Researcher: How does a nanobody grip a site where exposed strands and loops mix nonpolar side chains, polar backbone and charged groups? The target is a SAM-dependent methyltransferase from a Bacillota bacterium.

Target sequence: MAPIGYVENSFLHPDEIPGRYKDSLSRIILRPDLEEGLYRLEEEERIIVIGYLHQARGYTLKEERRGRGNEVYGVFACRSPRRPNPVSLSVAELVRVEGSVLTVRGLDLINGTPVLDIKTVMPRENP

Starting nanobody: QVQLQESGGGLVQAGGSLRLSCAASGNTVSLPYMGWYRQAPGKEREFVAAIYLGGITDYADSVKGRFTISRDNAKNTVYLQMNSLKPEDTAVYYCASAFGRYWGQGTQVTVSS

Here is the predicted structure of the unmutated complex.
Amino acid sequence: MAPIGYVENSFLHPDEIPGRYKDSLSRIILRPDLEEGLYRLEEEERIIVIGYLHQARGYTLKEERRGRGNEVYGVFACRSPRRPNPVSLSVAELVRVEGSVLTVRGLDLINGTPVLDIKTVMPRENP
Amino acid sequence: QVQLQESGGGLVQAGGSLRLSCAASGNTVSLPYMGWYRQAPGKEREFVAAIYLGGITDYADSVKGRFTISRDNAKNTVYLQMNSLKPEDTAVYYCASAFGRYWGQGTQVTVSS
């Protein structure tokens, strides 16, 4: 599977994400040959970004979640990055589309994260 | 912003090997995408190989099994190991970042029969 692009922003390590990402801008640098696939994407307020969490190592099938609880969830019942295939699903505000480069706000991915796909949040419907 | 410098080109006999290097400078952040392209006389530039962060690689069908792309992130350098070279591999080879938004100067590879 070949990525369609990658993330460009100022977050170099995963631990930089939690406190500030919601207001931060990121760019998604897409392959230029895919530009026609972005036709009318600028009409969307938010998009889904499917990424590959390239720094994730190993996985676990169950782990404790929710701060101080004894609650344990299976990896597919949460969005833990420590999963067999470290694929992420992120929703971000679409700020602009410029050629094959997207500017988004609130993306929770670090710089250089490979992007596998982009989707609308809701399927388009006929008028 | 990023400057790319290729090296390692030259003249080689068919069946031989060469290792190209691409050194990146002017950038203090890892290069998420690095690629090799080539352009033979009278032809359009074509994709050869690419490497992403996380060890993901991609190859043109014409070079699969013969060429290997790799990277050394500590040196900001990408390599193209070219084995079993054929006269049809003769071209100027270019290193690129950001899917060809930034290019090096190119290095000539000539494969003689």
């Amino acid at each position: 599977m070949a990525p369609i692009g990658y993330v460009e922003n100022s977050f170099l390590h995963p631990d930089e994400i939690p406190g500030r990402y919601k207001d931060s801008l990121s760019r998604i640098i897409l392959r230029p040959d895919l530009e026609e696939g972005l036709y009318r994407l600028e009409e969307e307020e938010r998009i889904i970004v499917i990424g590959y969490l390239h720094q994730a190592r190993g996985y676990t099938l169950k782990e404790e979640r929710r701060g101080r609880g004894n609650e344990v969830y299976g990896v597919f019942a949460c969005r833990s990055p420590r999963r067999p295939n470290p694929v992420s699903l992120s929703v971000a505000e679409l700020v602009r589309v410029e050629g094959s480069v997207l500017t988004v706000r609130g993306l929770d991915l670090i710089n250089g994260t490979p992007v596998l796909d982009i989707k609308t949040v809701m399927p388009r419907e006929n008028p | 912003q990023v400057q790319l410098q290729e090296s390692g080109g030259g003249l080689v006999q068919a069946g031989g090997s060469l290792r190209l290097s691409c050194a990146a400078s002017g950038n203090t952040v890892s290069l998420p995408y690095m690629g090799w392209y080539r352009q033979a006389p009278g032809k359009e530039r074509e994709f050869v190989a690419a490497i992403y962060l996380g060890g993901i690689t991609d190859y043109a069908d014409s070079v699969k099994g013969r060429f290997t792309i790799s990277r050394d992130n500590a040196k900001n350098t990408v390599y193209l190991q070219m084995n079993s070279l054929k006269p049809e591999d003769t071209a100027v080879y270019y290193c690129a970042s950001a899917f060809g938004r930034y290019w090096g100067q190119g290095t000539q590879v000539t494969v003689s029969s």

Modeller: Nonpolar surfaces need a close fit, while polar groups that lose water need new partners. All structures and binding changes here are computational predictions, not measurements. Numbering runs sequentially along each chain, without an antibody scheme.

Researcher: Each variant mutates the best design so far. What does Phe99Val, in the binder's CDR3, do?

Modeller: It ranks far lower. The phenylalanine lies against target Gly5, Tyr6, Ile29, Leu30, Arg31 and Pro32, whereas the variant has no reliable pose. Valine is probably too short to cover that patch.

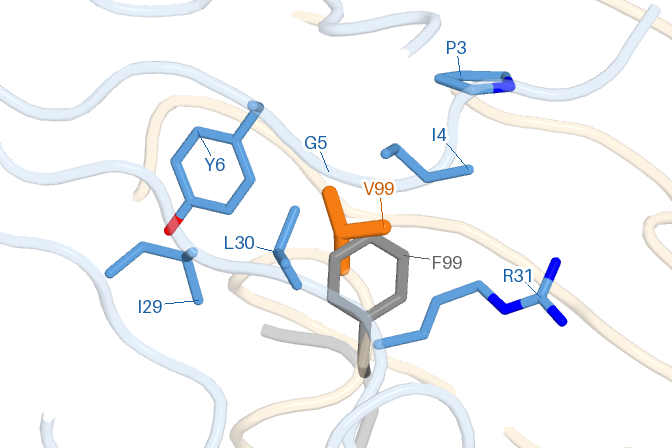
Phe99Val near target Gly5, Tyr6 and Ile29, with the old side chain gray, the new one orange and target residues blue. Only one of the repeated predictions is pictured each time, with dashes for its possible hydrogen bonds; the description keeps to bonds found in a majority of the models.

Researcher: And Ser30His, in CDR1?

Modeller: It ranks about level, so serine stays. Serine grazes target Asn111, while histidine forms a hydrogen bond to target Glu8. That bond may only repay the cost of displacing water.

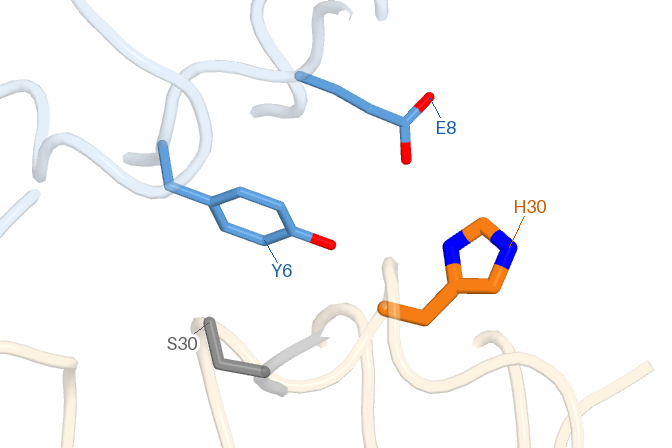
Ser30His with target Tyr6 and Glu8, the old binder overlaid on the new pose.

Researcher: What about Leu53Gly+Arg101Tyr?

Modeller: That is a predicted loss. CDR2's Leu53 rests on target His54 and Gly112. CDR3's Arg101 touches target Pro32 and hydrogen-bonds to target Ser100 and the Leu30 backbone. The variant's placement is uncertain, and either mutation could be responsible.

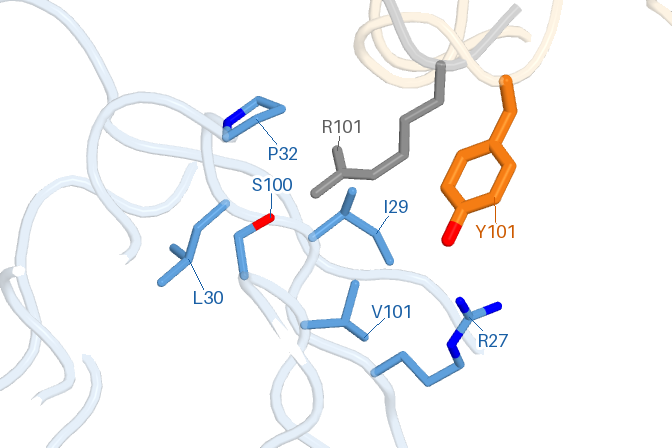
Arg101Tyr beside target Leu30, Pro32 and Ser100.

Researcher: How does Asp58Leu fare?

Modeller: It underperforms in silico, with no dependable pose. This CDR2 aspartate only brushes target Ala2, so its contacts do not explain the loss.

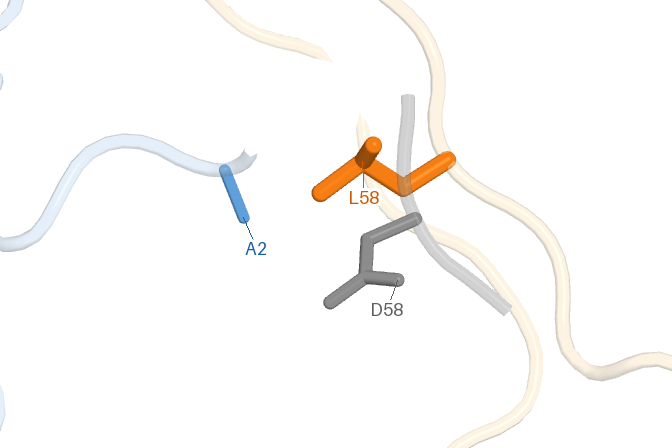
Asp58Leu beside target Ala2.

Researcher: And Phe99Ile+Arg101Tyr?

Modeller: The pair is far inferior by the score. It replaces both CDR3's broadly packed ring and its hydrogen-bonding arginine, and no clear pose emerges. Their shares of the loss cannot be separated.

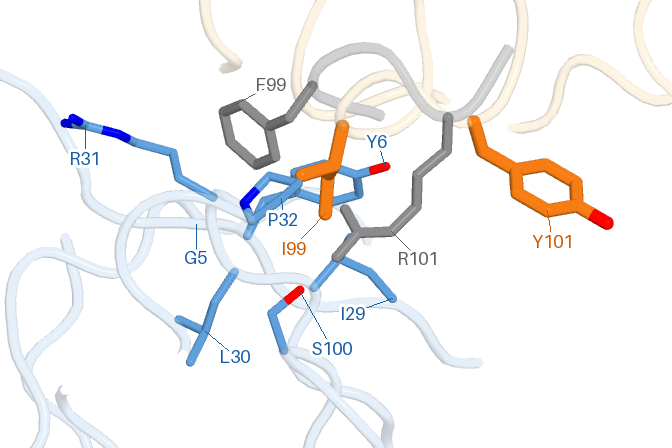
Phe99Ile+Arg101Tyr overlaid on the earlier pose, near target Tyr6, Leu30 and Pro32.

Researcher: What happens with Tyr52His+Phe99Ile?

Modeller: A large predicted loss follows, without a settled pose. The binder's Tyr52, in CDR2, packs against target Pro3 and hydrogen-bonds to its backbone. Histidine is shorter, but losing the ring at binder position 99 could be enough to explain the result.

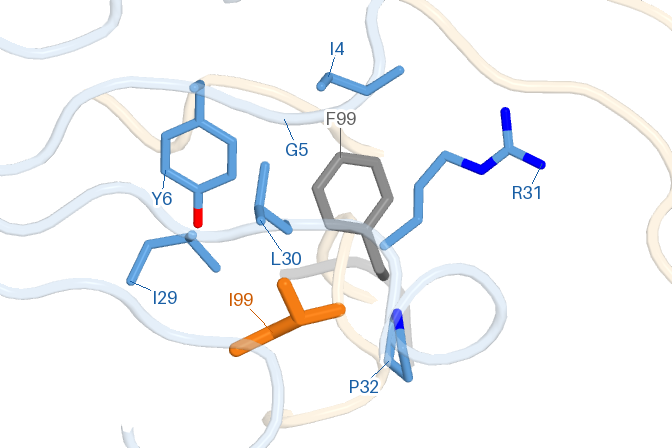
Phe99Ile overlaid on the earlier pose, near target Gly5, Tyr6 and Ile29.

Researcher: And Phe99Pro?

Modeller: It ranks far lower and cannot be placed with confidence. Proline's small ring probably cannot replace a broad aromatic face against the target strands, and it also constrains the loop.

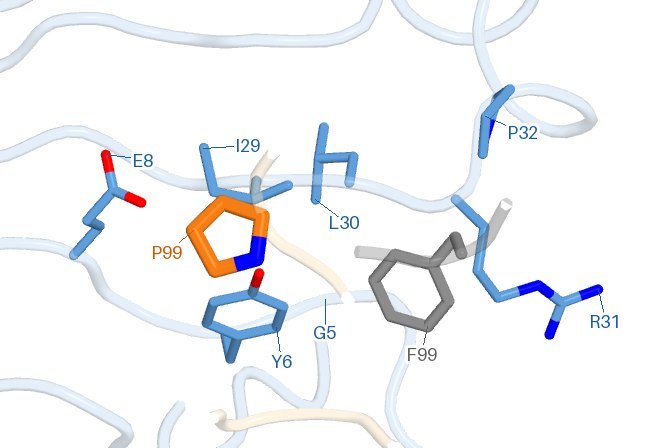
Phe99Pro overlaid on the earlier pose, near target Tyr6, Ile29 and Arg31.

Researcher: What does Ile56Pro do in CDR2?

Modeller: It is inferior by the score. Isoleucine meets the rings of target Pro3, Tyr52 and Pro114, while the variant's pose is unresolved. Proline may reach less of this nonpolar patch or distort the backbone.

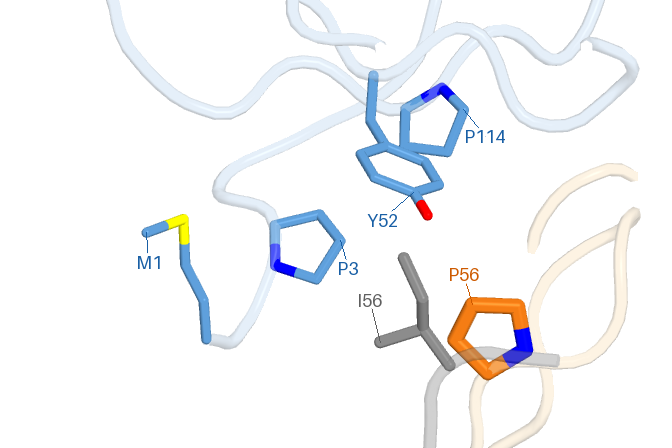
Ile56Pro among target Pro3, Tyr52 and Pro114.

Researcher: And Pro32Asp, in the binder's CDR1?

Modeller: The predicted loss is large. The proline sits against target Tyr6 and Gly112, and aspartate yields no trustworthy pose. Burying a carboxylate there is probably costly.

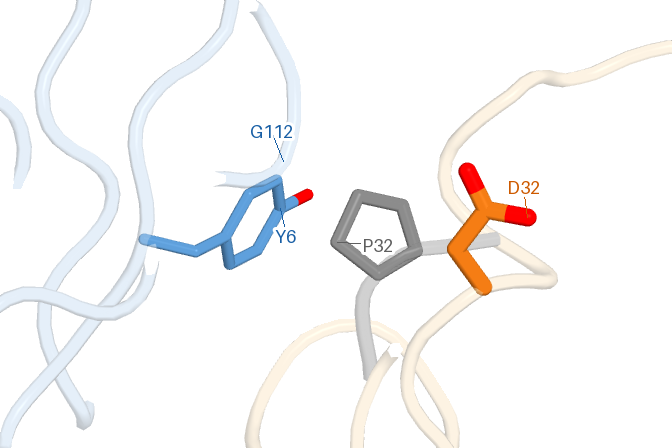
Pro32Asp beside target Tyr6 and Gly112.

Researcher: Where does Leu53Asn+Phe99His land?

Modeller: It ranks far lower, and its placement is in doubt. Both mutations put more polar groups where nonpolar ones make contact: binder Leu53 on target His54 and Gly112, and binder Phe99 on the patch around target Tyr6 and Ile29. Stripping water from the new groups may cost more than they return, though neither is tested alone.

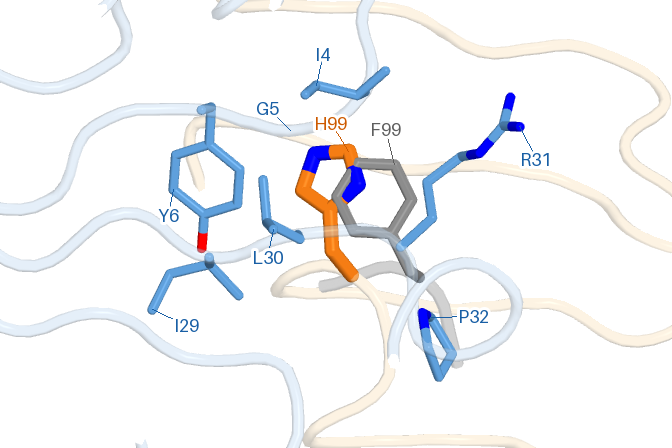
Phe99His near target Gly5, Tyr6, Ile29 and Arg31.

Researcher: How about Tyr52Trp?

Modeller: It underperforms in silico. Tryptophan keeps contact with target Pro3 and adds Gly5 and Tyr6, but loses the backbone hydrogen bond. Binder Ile56 also leaves target Pro114, and binder Arg101 loses its bond to target Leu30. The bulkier ring may shift the wider interface.

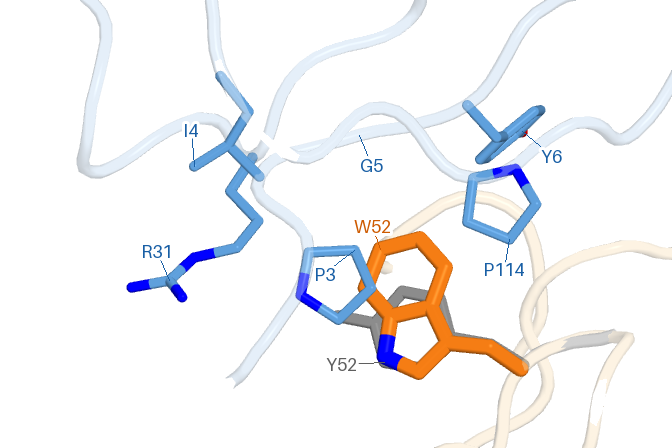
Tyr52Trp beside target Pro3, Gly5 and Tyr6.

Researcher: And Tyr52Phe?

Modeller: That is a predicted gain, and it becomes the best design so far. Phenylalanine still lies against target Pro3, although the hydrogen bond to its backbone is gone. Tyrosine's hydroxyl may cost more to bury than its bond repays. Tryptophan loses that bond too, so the difference between them probably lies in the size and fit of the ring.

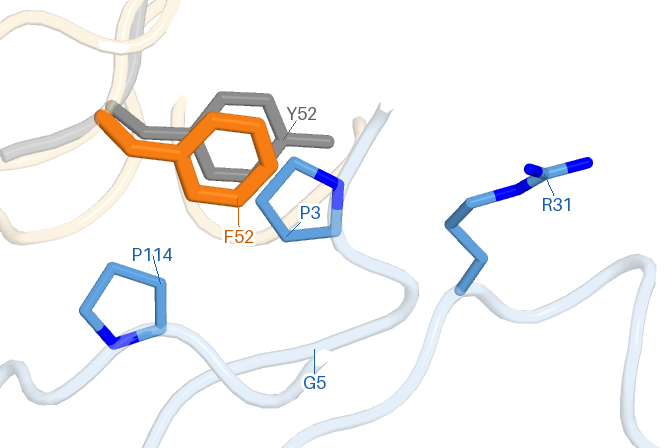
Tyr52Phe beside target Pro3 and Gly5.

Researcher: With Phe52 in the binder, what does Val29Ile+Pro32Gly do?

Modeller: It ranks higher, and both CDR1 mutations are carried forward. Binder Val29 only skims target Asn111, whereas isoleucine rests against target Glu8 and hydrogen-bonds to Asn111 through its own backbone. Glycine keeps just a light touch on target Tyr6 and Gly112, where proline sits closely. Elsewhere, binder Ile56 loses target Pro114, binder Asp58 loses target Ala2, and binder Arg101 loses its bond to the target Leu30 backbone. A more flexible loop may let isoleucine settle into place, but the gain belongs to the pair.

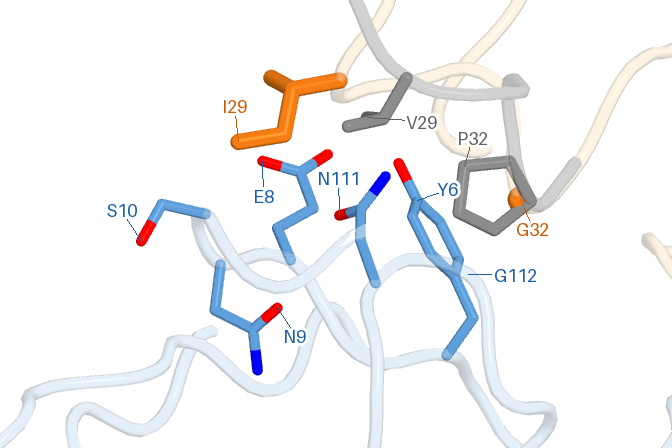
Val29Ile+Pro32Gly near target Tyr6, Glu8, Asn111 and Gly112, the old binder overlaid on the new pose.

Researcher: What about Ile56Phe on that background?

Modeller: It is superior by the score and becomes the best design so far. Phenylalanine keeps isoleucine's contacts with target Pro3 and Tyr52 and regains Pro114. A broad aromatic face probably spans this cluster of rings better than isoleucine or proline can. Binder Phe52 also picks up target Gly5, and binder Arg101 forms a salt bridge with target Glu8, so part of the gain may arise away from the mutation.

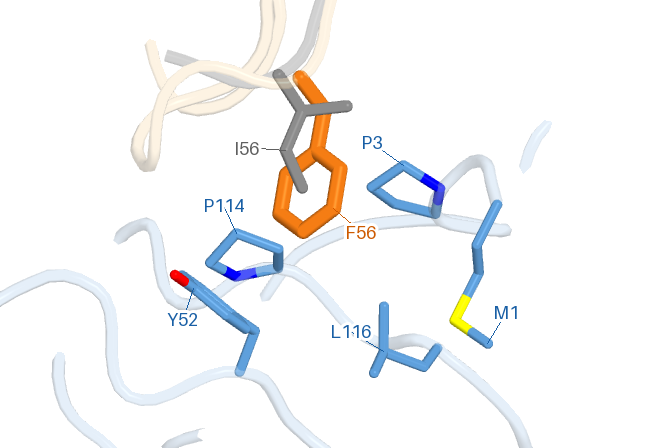
Ile56Phe among target Pro3, Tyr52 and Pro114.

Researcher: And Phe52Ile+Arg101Val?

Modeller: The result is a large predicted loss, with no credible pose. The binder gives up the ring that covers target Pro3 and Gly5, along with the salt bridge to target Glu8. Valine does remove a positive charge from beside target Arg27, but any relief of that repulsion seems to be outweighed. Either mutation, or both, could drive the loss.

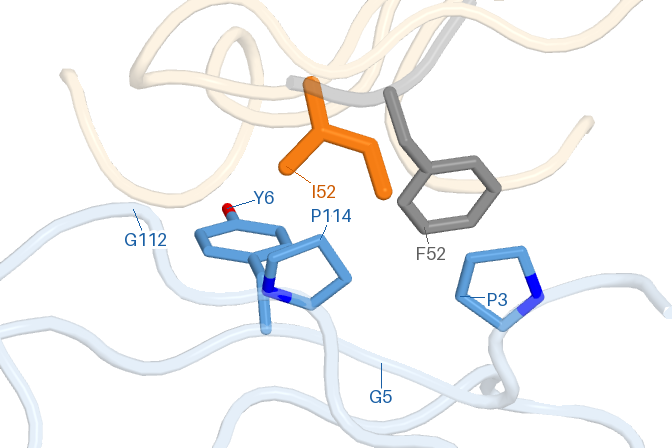
Phe52Ile near target Pro3, Gly5 and Tyr6.

Researcher: How does Ser30Asp+Phe99Leu compare?

Modeller: It underperforms badly in silico and finds no definite placement. In the best design so far, binder Ser30 hydrogen-bonds through its backbone to target Tyr6, and binder Phe99 still covers its original patch. Leucine is nonpolar but lacks the flat ring, while aspartate adds a charge to CDR1. This pair alone cannot show which matters more.

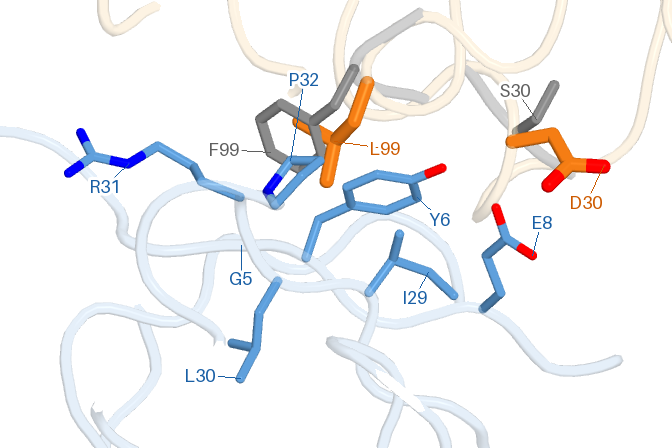
Ser30Asp+Phe99Leu overlaid on the earlier pose, near target Tyr6, Glu8 and Ile29.

Researcher: What happens with Phe52Ile+Gly54Phe?

Modeller: It is far inferior by the score, and its pose is uncertain. Binder Gly54 lightly touches target Tyr52 and His54, and a ring there might crowd them or strain CDR2. The variant also removes the binder's aromatic contact with target Pro3 and Gly5, so it does not establish that glycine is required.

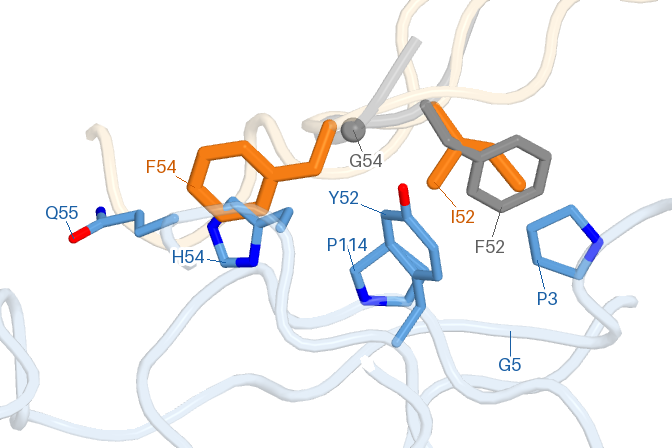
Phe52Ile+Gly54Phe overlaid on the earlier pose, near target Pro3, Gly5, Tyr52 and His54.

Researcher: And Ser30Asp by itself?

Modeller: It ranks far lower. The backbone hydrogen bond to target Tyr6 disappears, leaving aspartate in faint contact with target Asn111, and binder Ile29 loses its own backbone bond to Asn111. Histidine is tolerated here in the starting design, where it reaches target Glu8, so repulsion from that glutamate may be displacing the loop. This mutation is enough for a large loss, which leaves the effect of Phe99Leu in the earlier pair unknown.

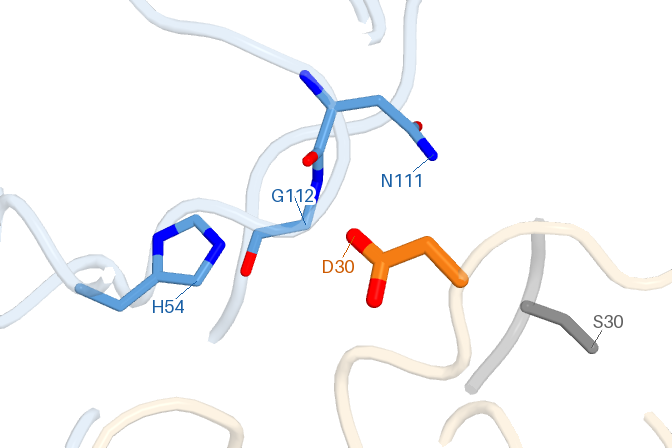
Ser30Asp near target Asn111 and Gly112, the old binder overlaid on the new pose.

Researcher: What does Phe56Glu do?

Modeller: It brings a large predicted loss and leaves the pose undetermined. The phenylalanine nestles among target Pro3, Tyr52 and Pro114, which offer no positive charge to balance a carboxylate. Glutamate probably gives up the packing and pays to shed its water as well.

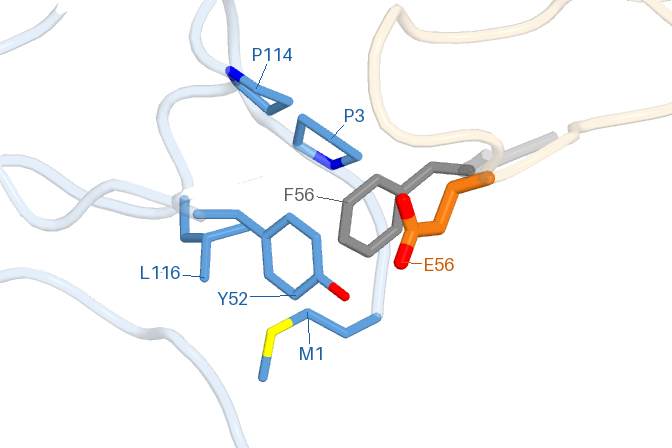
Phe56Glu overlaid on the earlier pose, near target Pro3, Tyr52 and Pro114.

Researcher: Which design is best overall?

Modeller: The one carrying Val29Ile+Pro32Gly+Tyr52Phe+Ile56Phe. It ranks far higher than the starting nanobody, and its interface is predicted with confidence.

Final nanobody: QVQLQESGGGLVQAGGSLRLSCAASGNTISLGYMGWYRQAPGKEREFVAAIFLGGFTDYADSVKGRFTISRDNAKNTVYLQMNSLKPEDTAVYYCASAFGRYWGQGTQVTVSS

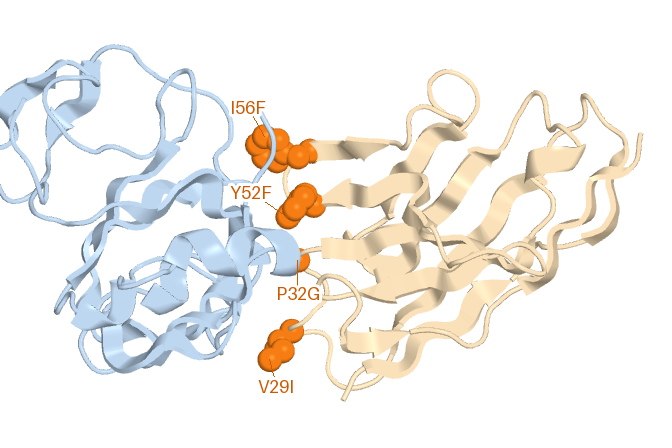
The final complex, with the target pale blue, the binder pale orange and the side chains that differ from the start as orange spheres.

Researcher: So what does this target want from a binder?

Modeller: The predictions favor phenylalanine at binder positions 52, 56 and 99. Phe99 covers the patch from target Gly5 and Tyr6 across to Ile29 through Pro32, and every variant replacing it ranks far lower, though only valine and proline are tested alone. Phe52 suits target Pro3 and Gly5, without a hydroxyl or a larger ring. Phe56 spans target Pro3, Tyr52 and Pro114, while binder Leu53 adds contact with target His54 and Gly112.

Around this nonpolar core, the predictions favor a CDR1 with Ile29 and Gly32 together, and backbone hydrogen bonds from binder positions 29 and 30 to target Asn111 and Tyr6. Binder Arg101 pairs with target Glu8, although its contribution is never isolated. They disfavor acidic side chains at binder positions 30, 32 and 56, proline at 56 or 99, and leucine at 58. They also suggest judging each mutation by the whole interface, since an added hydrogen bond can bring no predicted gain and a lost one can accompany an improvement.